# Reshaping a minibinder against a Hint domain-containing protein

Our target was a Hint domain-containing protein from unclassified Sagittula.

Target sequence: MTNRPNAQLRARHVVSREPLNAVCAGTLVLTLDGELPVEHLTPGDRIITRTSGTARLHRLRHRRITVEAVSIAHGTLGNARPDRDVVLPARQEILVRDWRASALFGASQALVPACRLIDGTYIRSLGRQRLDLFELHFEMPQILYADGLELAAVQCVTAPA

Starting binder sequence: GREAFLRSETRRMSEIFVKEAGDPPDEYLFAVLKNYLKNYGYSEEEQERAVALAKEIMKRLRQ

Every structure and every effect on binding described here was predicted by computation, and none was measured.

## A31L and N35H

The design with A31L and N35H behaved, in prediction, as a severely compromised binder. Both positions lay on the binder's second helix, where A31 had grazed target D119 and T121, and N35 had rested against D119 and hydrogen-bonded to its backbone. The variant could not be placed reliably on the target. Crowding at 31 or loss of that hydrogen bond might explain this, and the starting design stayed.

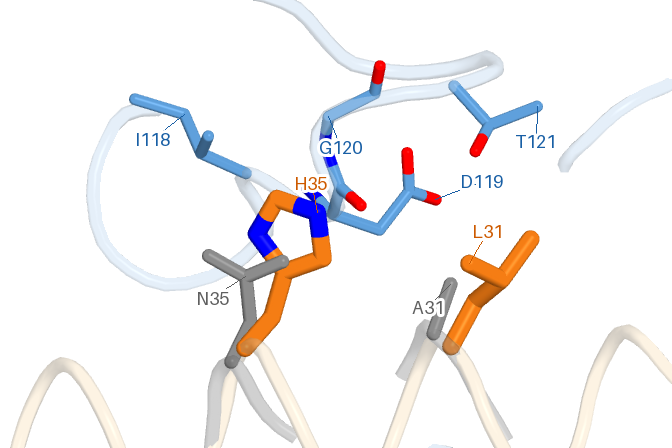
N35H and A31L laid onto the earlier pose near target I118, D119, G120 and T121, with old side chains gray, new ones orange and target residues blue. Each close-up shows one of several predicted models, with close polar atoms joined by dashes; a bond that most other predictions lack is treated as absent in the text.

## R12P, A21L and Y28H

For R12P, A21L and Y28H together, the computed verdict was a badly impaired binder. Binder R12 had hydrogen-bonded to the backbone of target S102 and A103, and binder A21 had touched target W99. Binder Y28 had lain against target W99, D119, T121 and Y122, with hydrogen bonds to R100 and D119. No dependable pose remained. Proline could have disrupted the first helix, but any of the three changes might have been responsible.

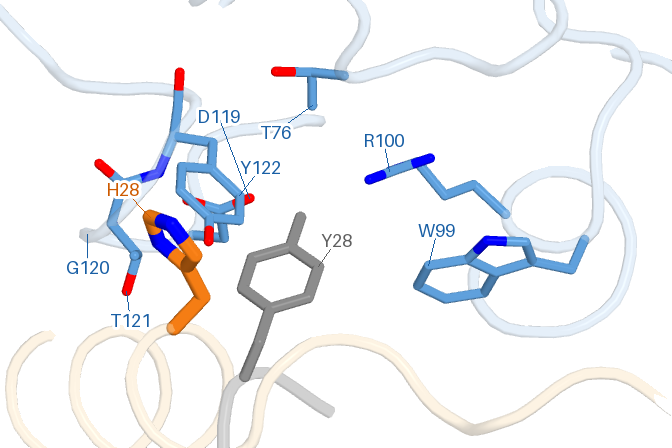
Y28H laid onto the earlier pose among target W99, R100, D119, T121 and Y122.

## E20L

The predicted effect of E20L on binding was unfavorable. On the binder's first helix, E20 had only brushed target W99 and S102. Leucine settled against W99, as did binder P24, while binder A21 lost its contact there. So adding a hydrophobic contact did not guarantee a gain, perhaps because it displaced another. The glutamate stayed.

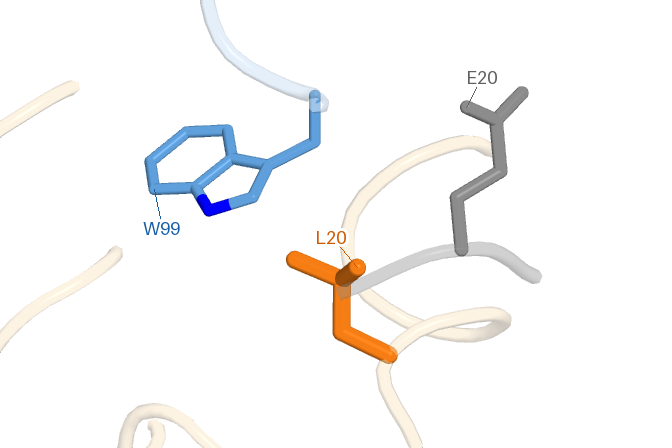
E20L beside target W99, with the old binder laid onto the new pose.

## L29N

Modeling suggested that, with L29N, the binder lost much of its affinity. L29, on the second helix, had leaned against target W99, and the asparagine variant had no trustworthy pose. Because this change came alone, we can read it more directly: a small polar amide was probably a poor substitute for a hydrophobic side chain beside the indole ring.

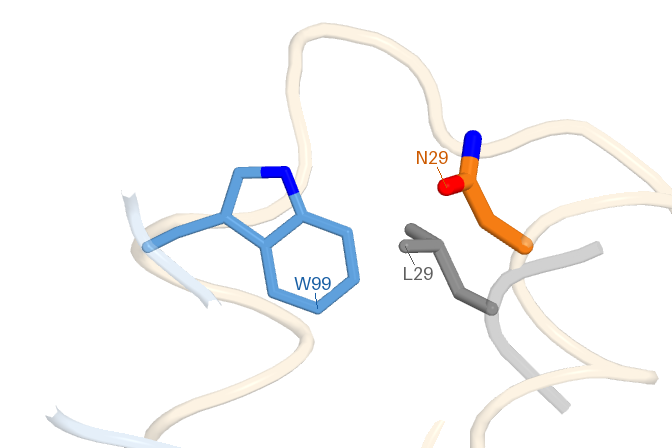
L29N laid onto the earlier pose next to target W99.

## A21V and Y36F

When A21V and Y36F entered the starting design, predicted binding declined. In the binder's loop, A21 had contacted target W99, whereas valine found no lasting partner. On the second helix, F36 met target L104 just as tyrosine had. The lost loop contact was the more visible explanation, although the missing hydroxyl at 36 could also have mattered. Neither change was kept.

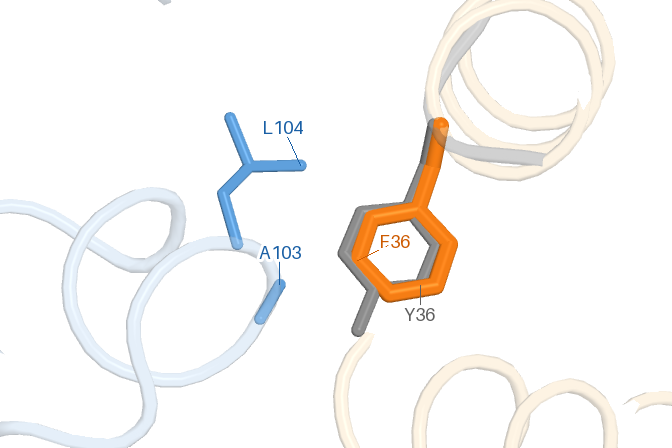
Y36F beside target A103 and L104.

## F17E and V32E

The design carrying F17E and V32E was modeled as a far weaker binder, with no credible placement. Binder F17 and V32 had reached target W99 from the first and second helices. Burying two carboxylates around a tryptophan would cost them their water, a likely reason for the result, though their separate effects were unresolved.

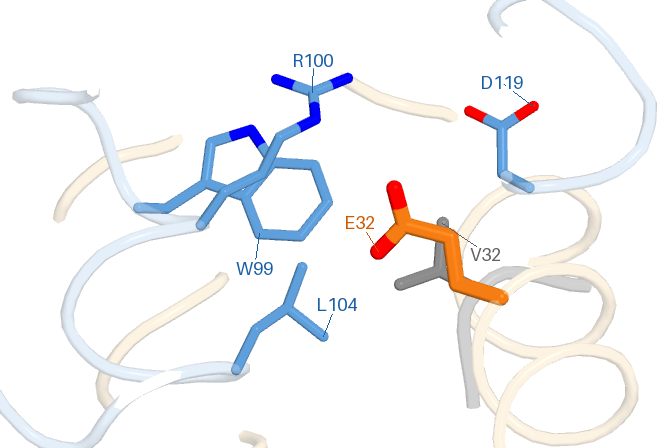
V32E laid onto the earlier pose near target W99, R100, L104 and D119.

## Y28F, L29F and N35Y

For Y28F, L29F and N35Y, the predicted verdict was a greatly improved binder. All three lay on the second helix, and the pose shifted. Binder Y28 had hydrogen-bonded to target R100 and D119; phenylalanine, lacking the hydroxyl, lay against target G75, T76 and Y122. Binder F29 kept leucine's contact with target W99. Binder Y35 traded asparagine's backbone hydrogen bond for contact across target I118, D119 and G120.

Elsewhere, binder E20 settled against target W99 and binder A31 against target D119 and Y122, while binder R12 lost its bond to target S102. Flat rings plausibly suited the exposed backbone around the target's glycines, but we cannot credit any single change. All three were carried forward as the best design so far.

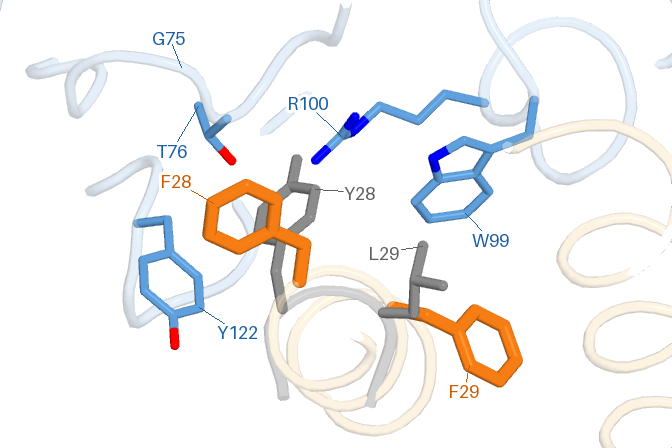
Y28F and L29F near target G75, T76, W99, R100 and Y122, with the old binder laid onto the new pose.

## R12Y

R12Y had an unfavorable computed effect on binding relative to the best design so far. On the first helix, arginine had hydrogen-bonded to the backbone of target A103, and tyrosine bonded to the backbone of target S102 instead. That exchange did not clearly explain the loss, though arginine's charge or flexibility may have helped. R12 stayed.

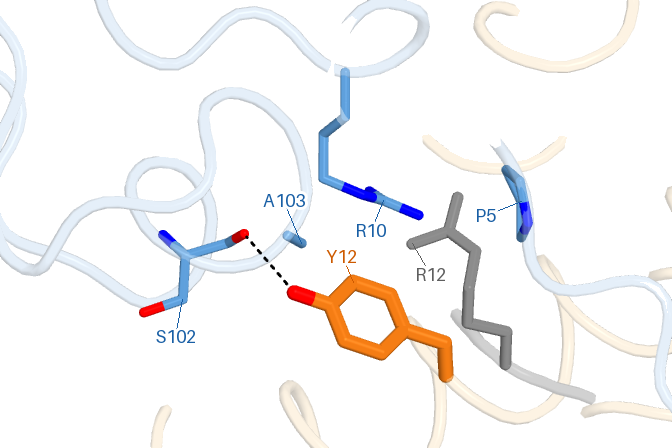
R12Y with target P5, R10, S102 and A103.

## Y36L

Modeling indicated that Y36L cost the binder a great deal of affinity. The tyrosine on its second helix had rested on target L104, and with leucine no reliable pose emerged. Hydrophobic character alone was apparently insufficient here, and the reach or breadth of the ring probably mattered.

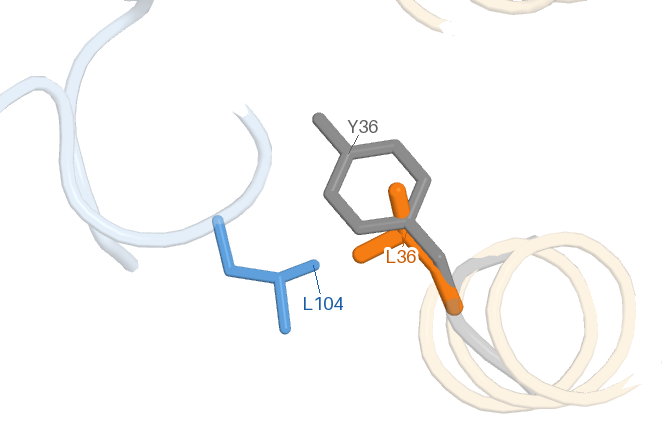
Y36L laid onto the earlier pose beside target L104.

## R12K and F29W

When R12K and F29W were introduced into the best design so far, predicted binding fell sharply. Binder R12 had bonded to the backbone of target A103, and binder F29 had touched target W99; now the placement was uncertain. Both changes preserved chemical class, but lysine offers different hydrogen-bond geometry and tryptophan needs more room. Either could have spoiled the fit.

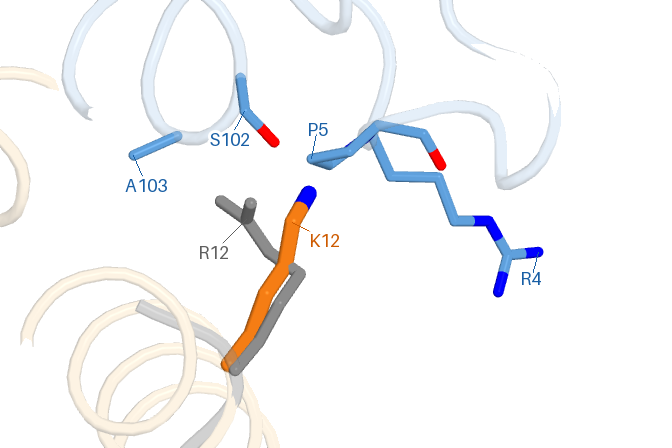
R12K laid onto the earlier pose near target R4, P5, S102 and A103.

## F17H, E27D and F29I

The design with F17H, E27D and F29I behaved as a much poorer binder in the calculations. Binder H17 only skimmed target W99, where phenylalanine had sat firmly, although I29 kept its contact with that tryptophan. Binder D27, like the glutamate before it, just grazed target Y122. The pose moved, separating binder M13 from target A103 and binder A21 from W99. A looser enclosure of W99 was a plausible cause, and the changes were dropped.

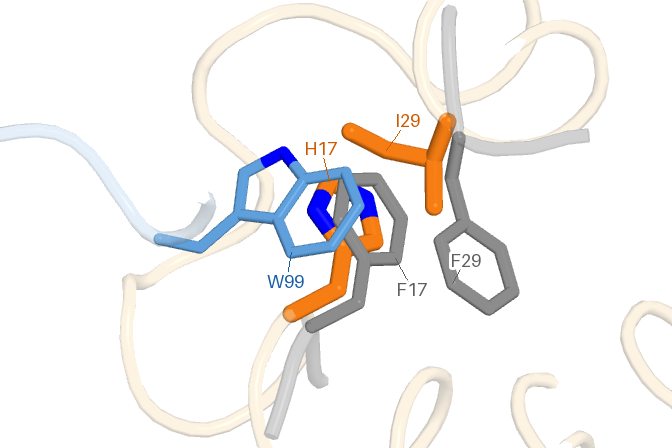
F17H and F29I around target W99.

## F28W and V32Y

The computed verdict on F28W with V32Y was a heavily impaired binder. Binder F28 had fitted against target G75, T76 and Y122, and binder V32 against target W99 and L104. With both side chains enlarged, no convincing complex was found. One or both probably exceeded the available space.

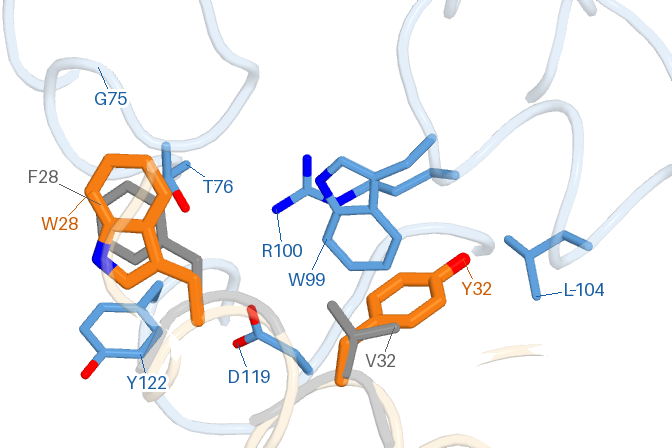
F28W and V32Y with target G75, T76, W99, L104 and Y122.

## M13L, F17V and F28A

The predicted effect of M13L, F17V and F28A was strongly unfavorable. On the first helix, L13 still met target A103 and V17 still met target W99. Binder A28 kept target Y122 but no longer reached G75 or T76. Binder R12 also lost its bond to A103, and binder Y36 its contact with target L104. Trimming two rings may have loosened the wider interface, though M13L could have contributed.

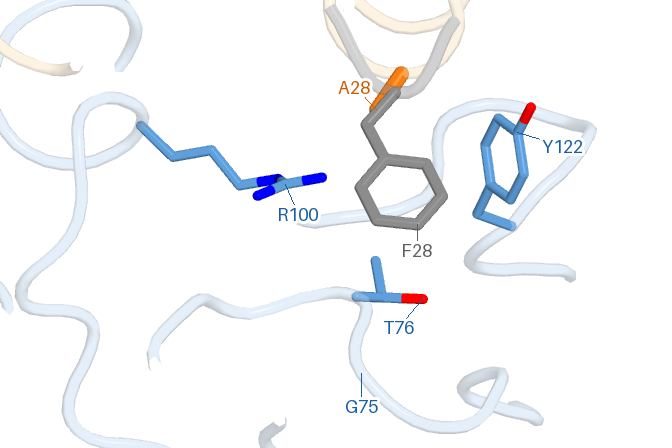
F28A with target G75, T76, R100 and Y122.

## V32T

Modeling suggested that, with V32T, the binder gained affinity. Threonine on the second helix touched target W99 and L104, as valine had, so the contacts did not explain the gain. It has nearly valine's shape, and its hydroxyl may have suited a spot near target R100 and D119. T32 joined the best design so far.

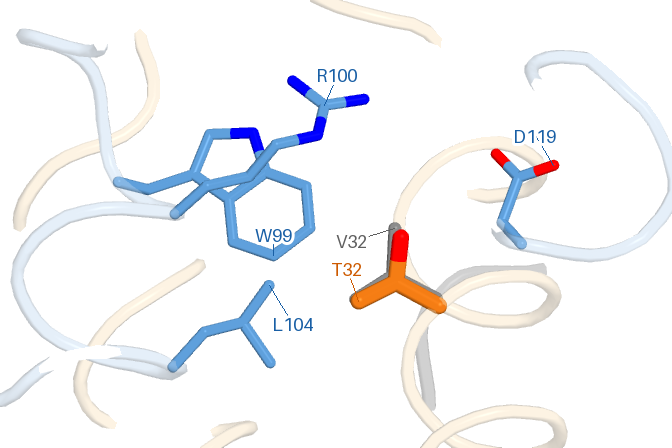
V32T among target W99, R100, L104 and D119.

## M13F, E20I and T32I

When M13F, E20I and T32I went into that design, expected binding dropped steeply. Binder M13 had contacted target A103, and binder T32 target W99 and L104. Binder E20 had lain against W99 and, by this stage, hydrogen-bonded to target S102. The variant had no dependable pose. Isoleucine at 20 could not supply that side-chain bond, and extra bulk at 13 or 32 might have added strain.

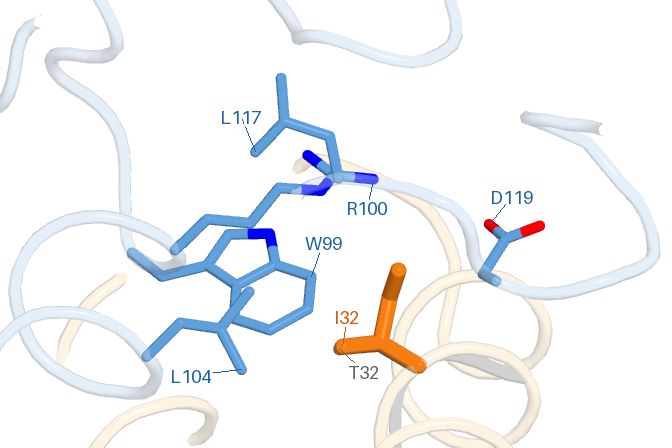
T32I laid onto the earlier pose near target W99, R100, L104, L117 and D119.

## M13G and E27F

The design with M13G and E27F came out as a far weaker predicted binder, without a reliable placement. Binder M13 had rested on target A103, and binder E27, on the second helix, had by now settled against target Y122. Glycine removed a side chain and may have destabilized the first helix, but we cannot separate that from the new ring at 27.

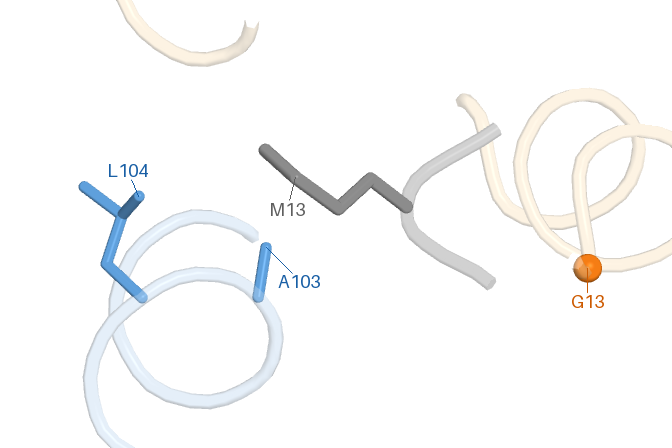
M13G laid onto the earlier pose beside target A103 and L104.

## M13H, E20A and Y36H

For M13H, E20A and Y36H, the modeled verdict was a severely impaired binder. Binder M13 and Y36 had covered target A103 and L104, while binder E20 had engaged target W99 and S102. No trustworthy pose survived. The histidines may have been too polar for their nonpolar partners, and alanine could not replace glutamate's hydrogen bond. None of these changes was kept.

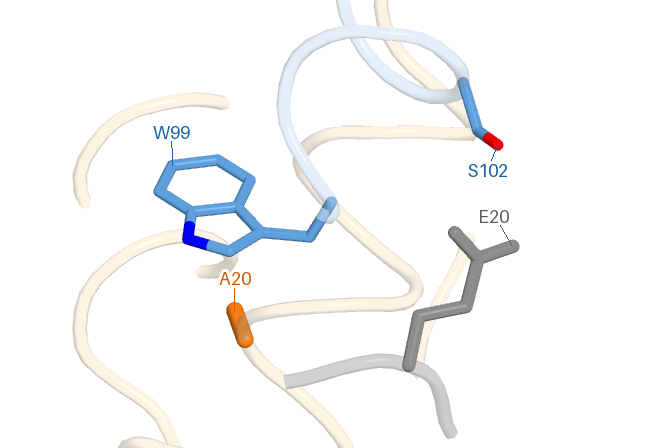
E20A laid onto the earlier pose next to target W99 and S102.

## P24D and E45D

The predicted effect of P24D and E45D on binding was favorable. In the binder's loop, P24 had made no persistent contact, whereas aspartate hydrogen-bonded to target W99, despite lying near the like charge of target D98. Position 45, on the binder's third helix, had no stable target contact before or after. The new bond was the likelier explanation, although neither change was tested alone. Both were kept.

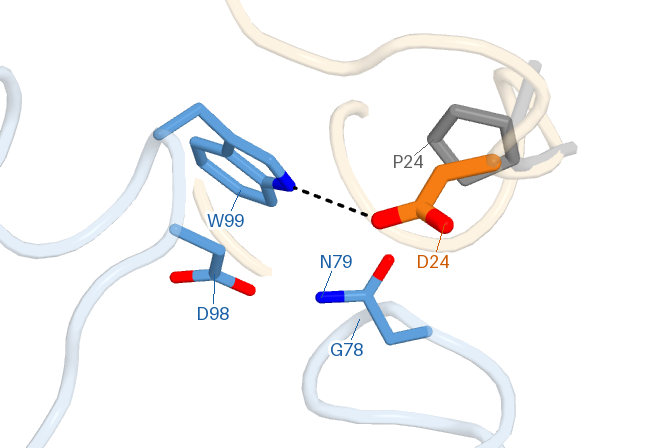
P24D with target G78, N79, D98 and W99.

## The final design

That design was the best overall, carrying P24D, Y28F, L29F, V32T, N35Y and E45D. It was predicted to bind far better than the start, and its interface was modeled with confidence.

Final binder sequence: GREAFLRSETRRMSEIFVKEAGDDPDEFFFATLKYYLKNYGYSEDEQERAVALAKEIMKRLRQ

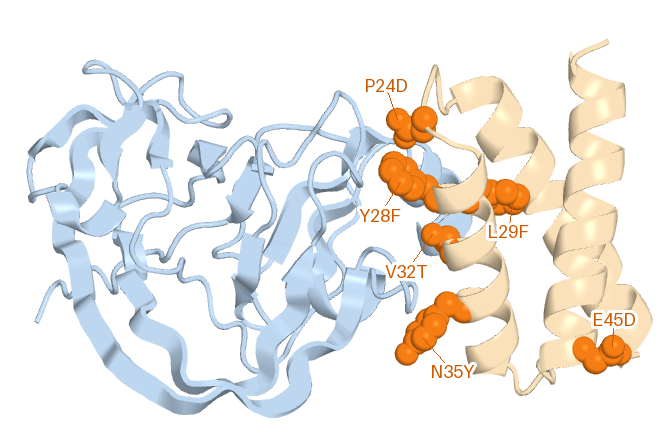
The whole final complex, with the target pale blue, the binder pale orange and side chains that differ from the start as orange spheres.

## What this target wanted from a binder

So what should we take away? The predictions favored a binder that surrounded target W99, with phenylalanines at 17 and 29, alanine at 21 and a compact side chain at 32, where threonine beat valine. Binder I16 and E20 added to that enclosure, and hydrogen bonds ran from binder E20 to target S102 and from binder D24 to W99.

Around this center, the predictions favored aromatic rings on the second helix: F28 against target G75, T76 and Y122, Y35 across target I118 to G120, and Y36 on target L104. The gain from F28, F29 and Y35 belonged to them as a group. On the first helix, R12 and M13 held target A103.

Taken singly, asparagine at 29, leucine at 20 or 36 and tyrosine at 12 each lowered predicted binding. The combined changes argued, less decisively, against charge or extra bulk at 32, a much larger or smaller residue at 28, giving up phenylalanine at 17, and proline or glycine within the first helix.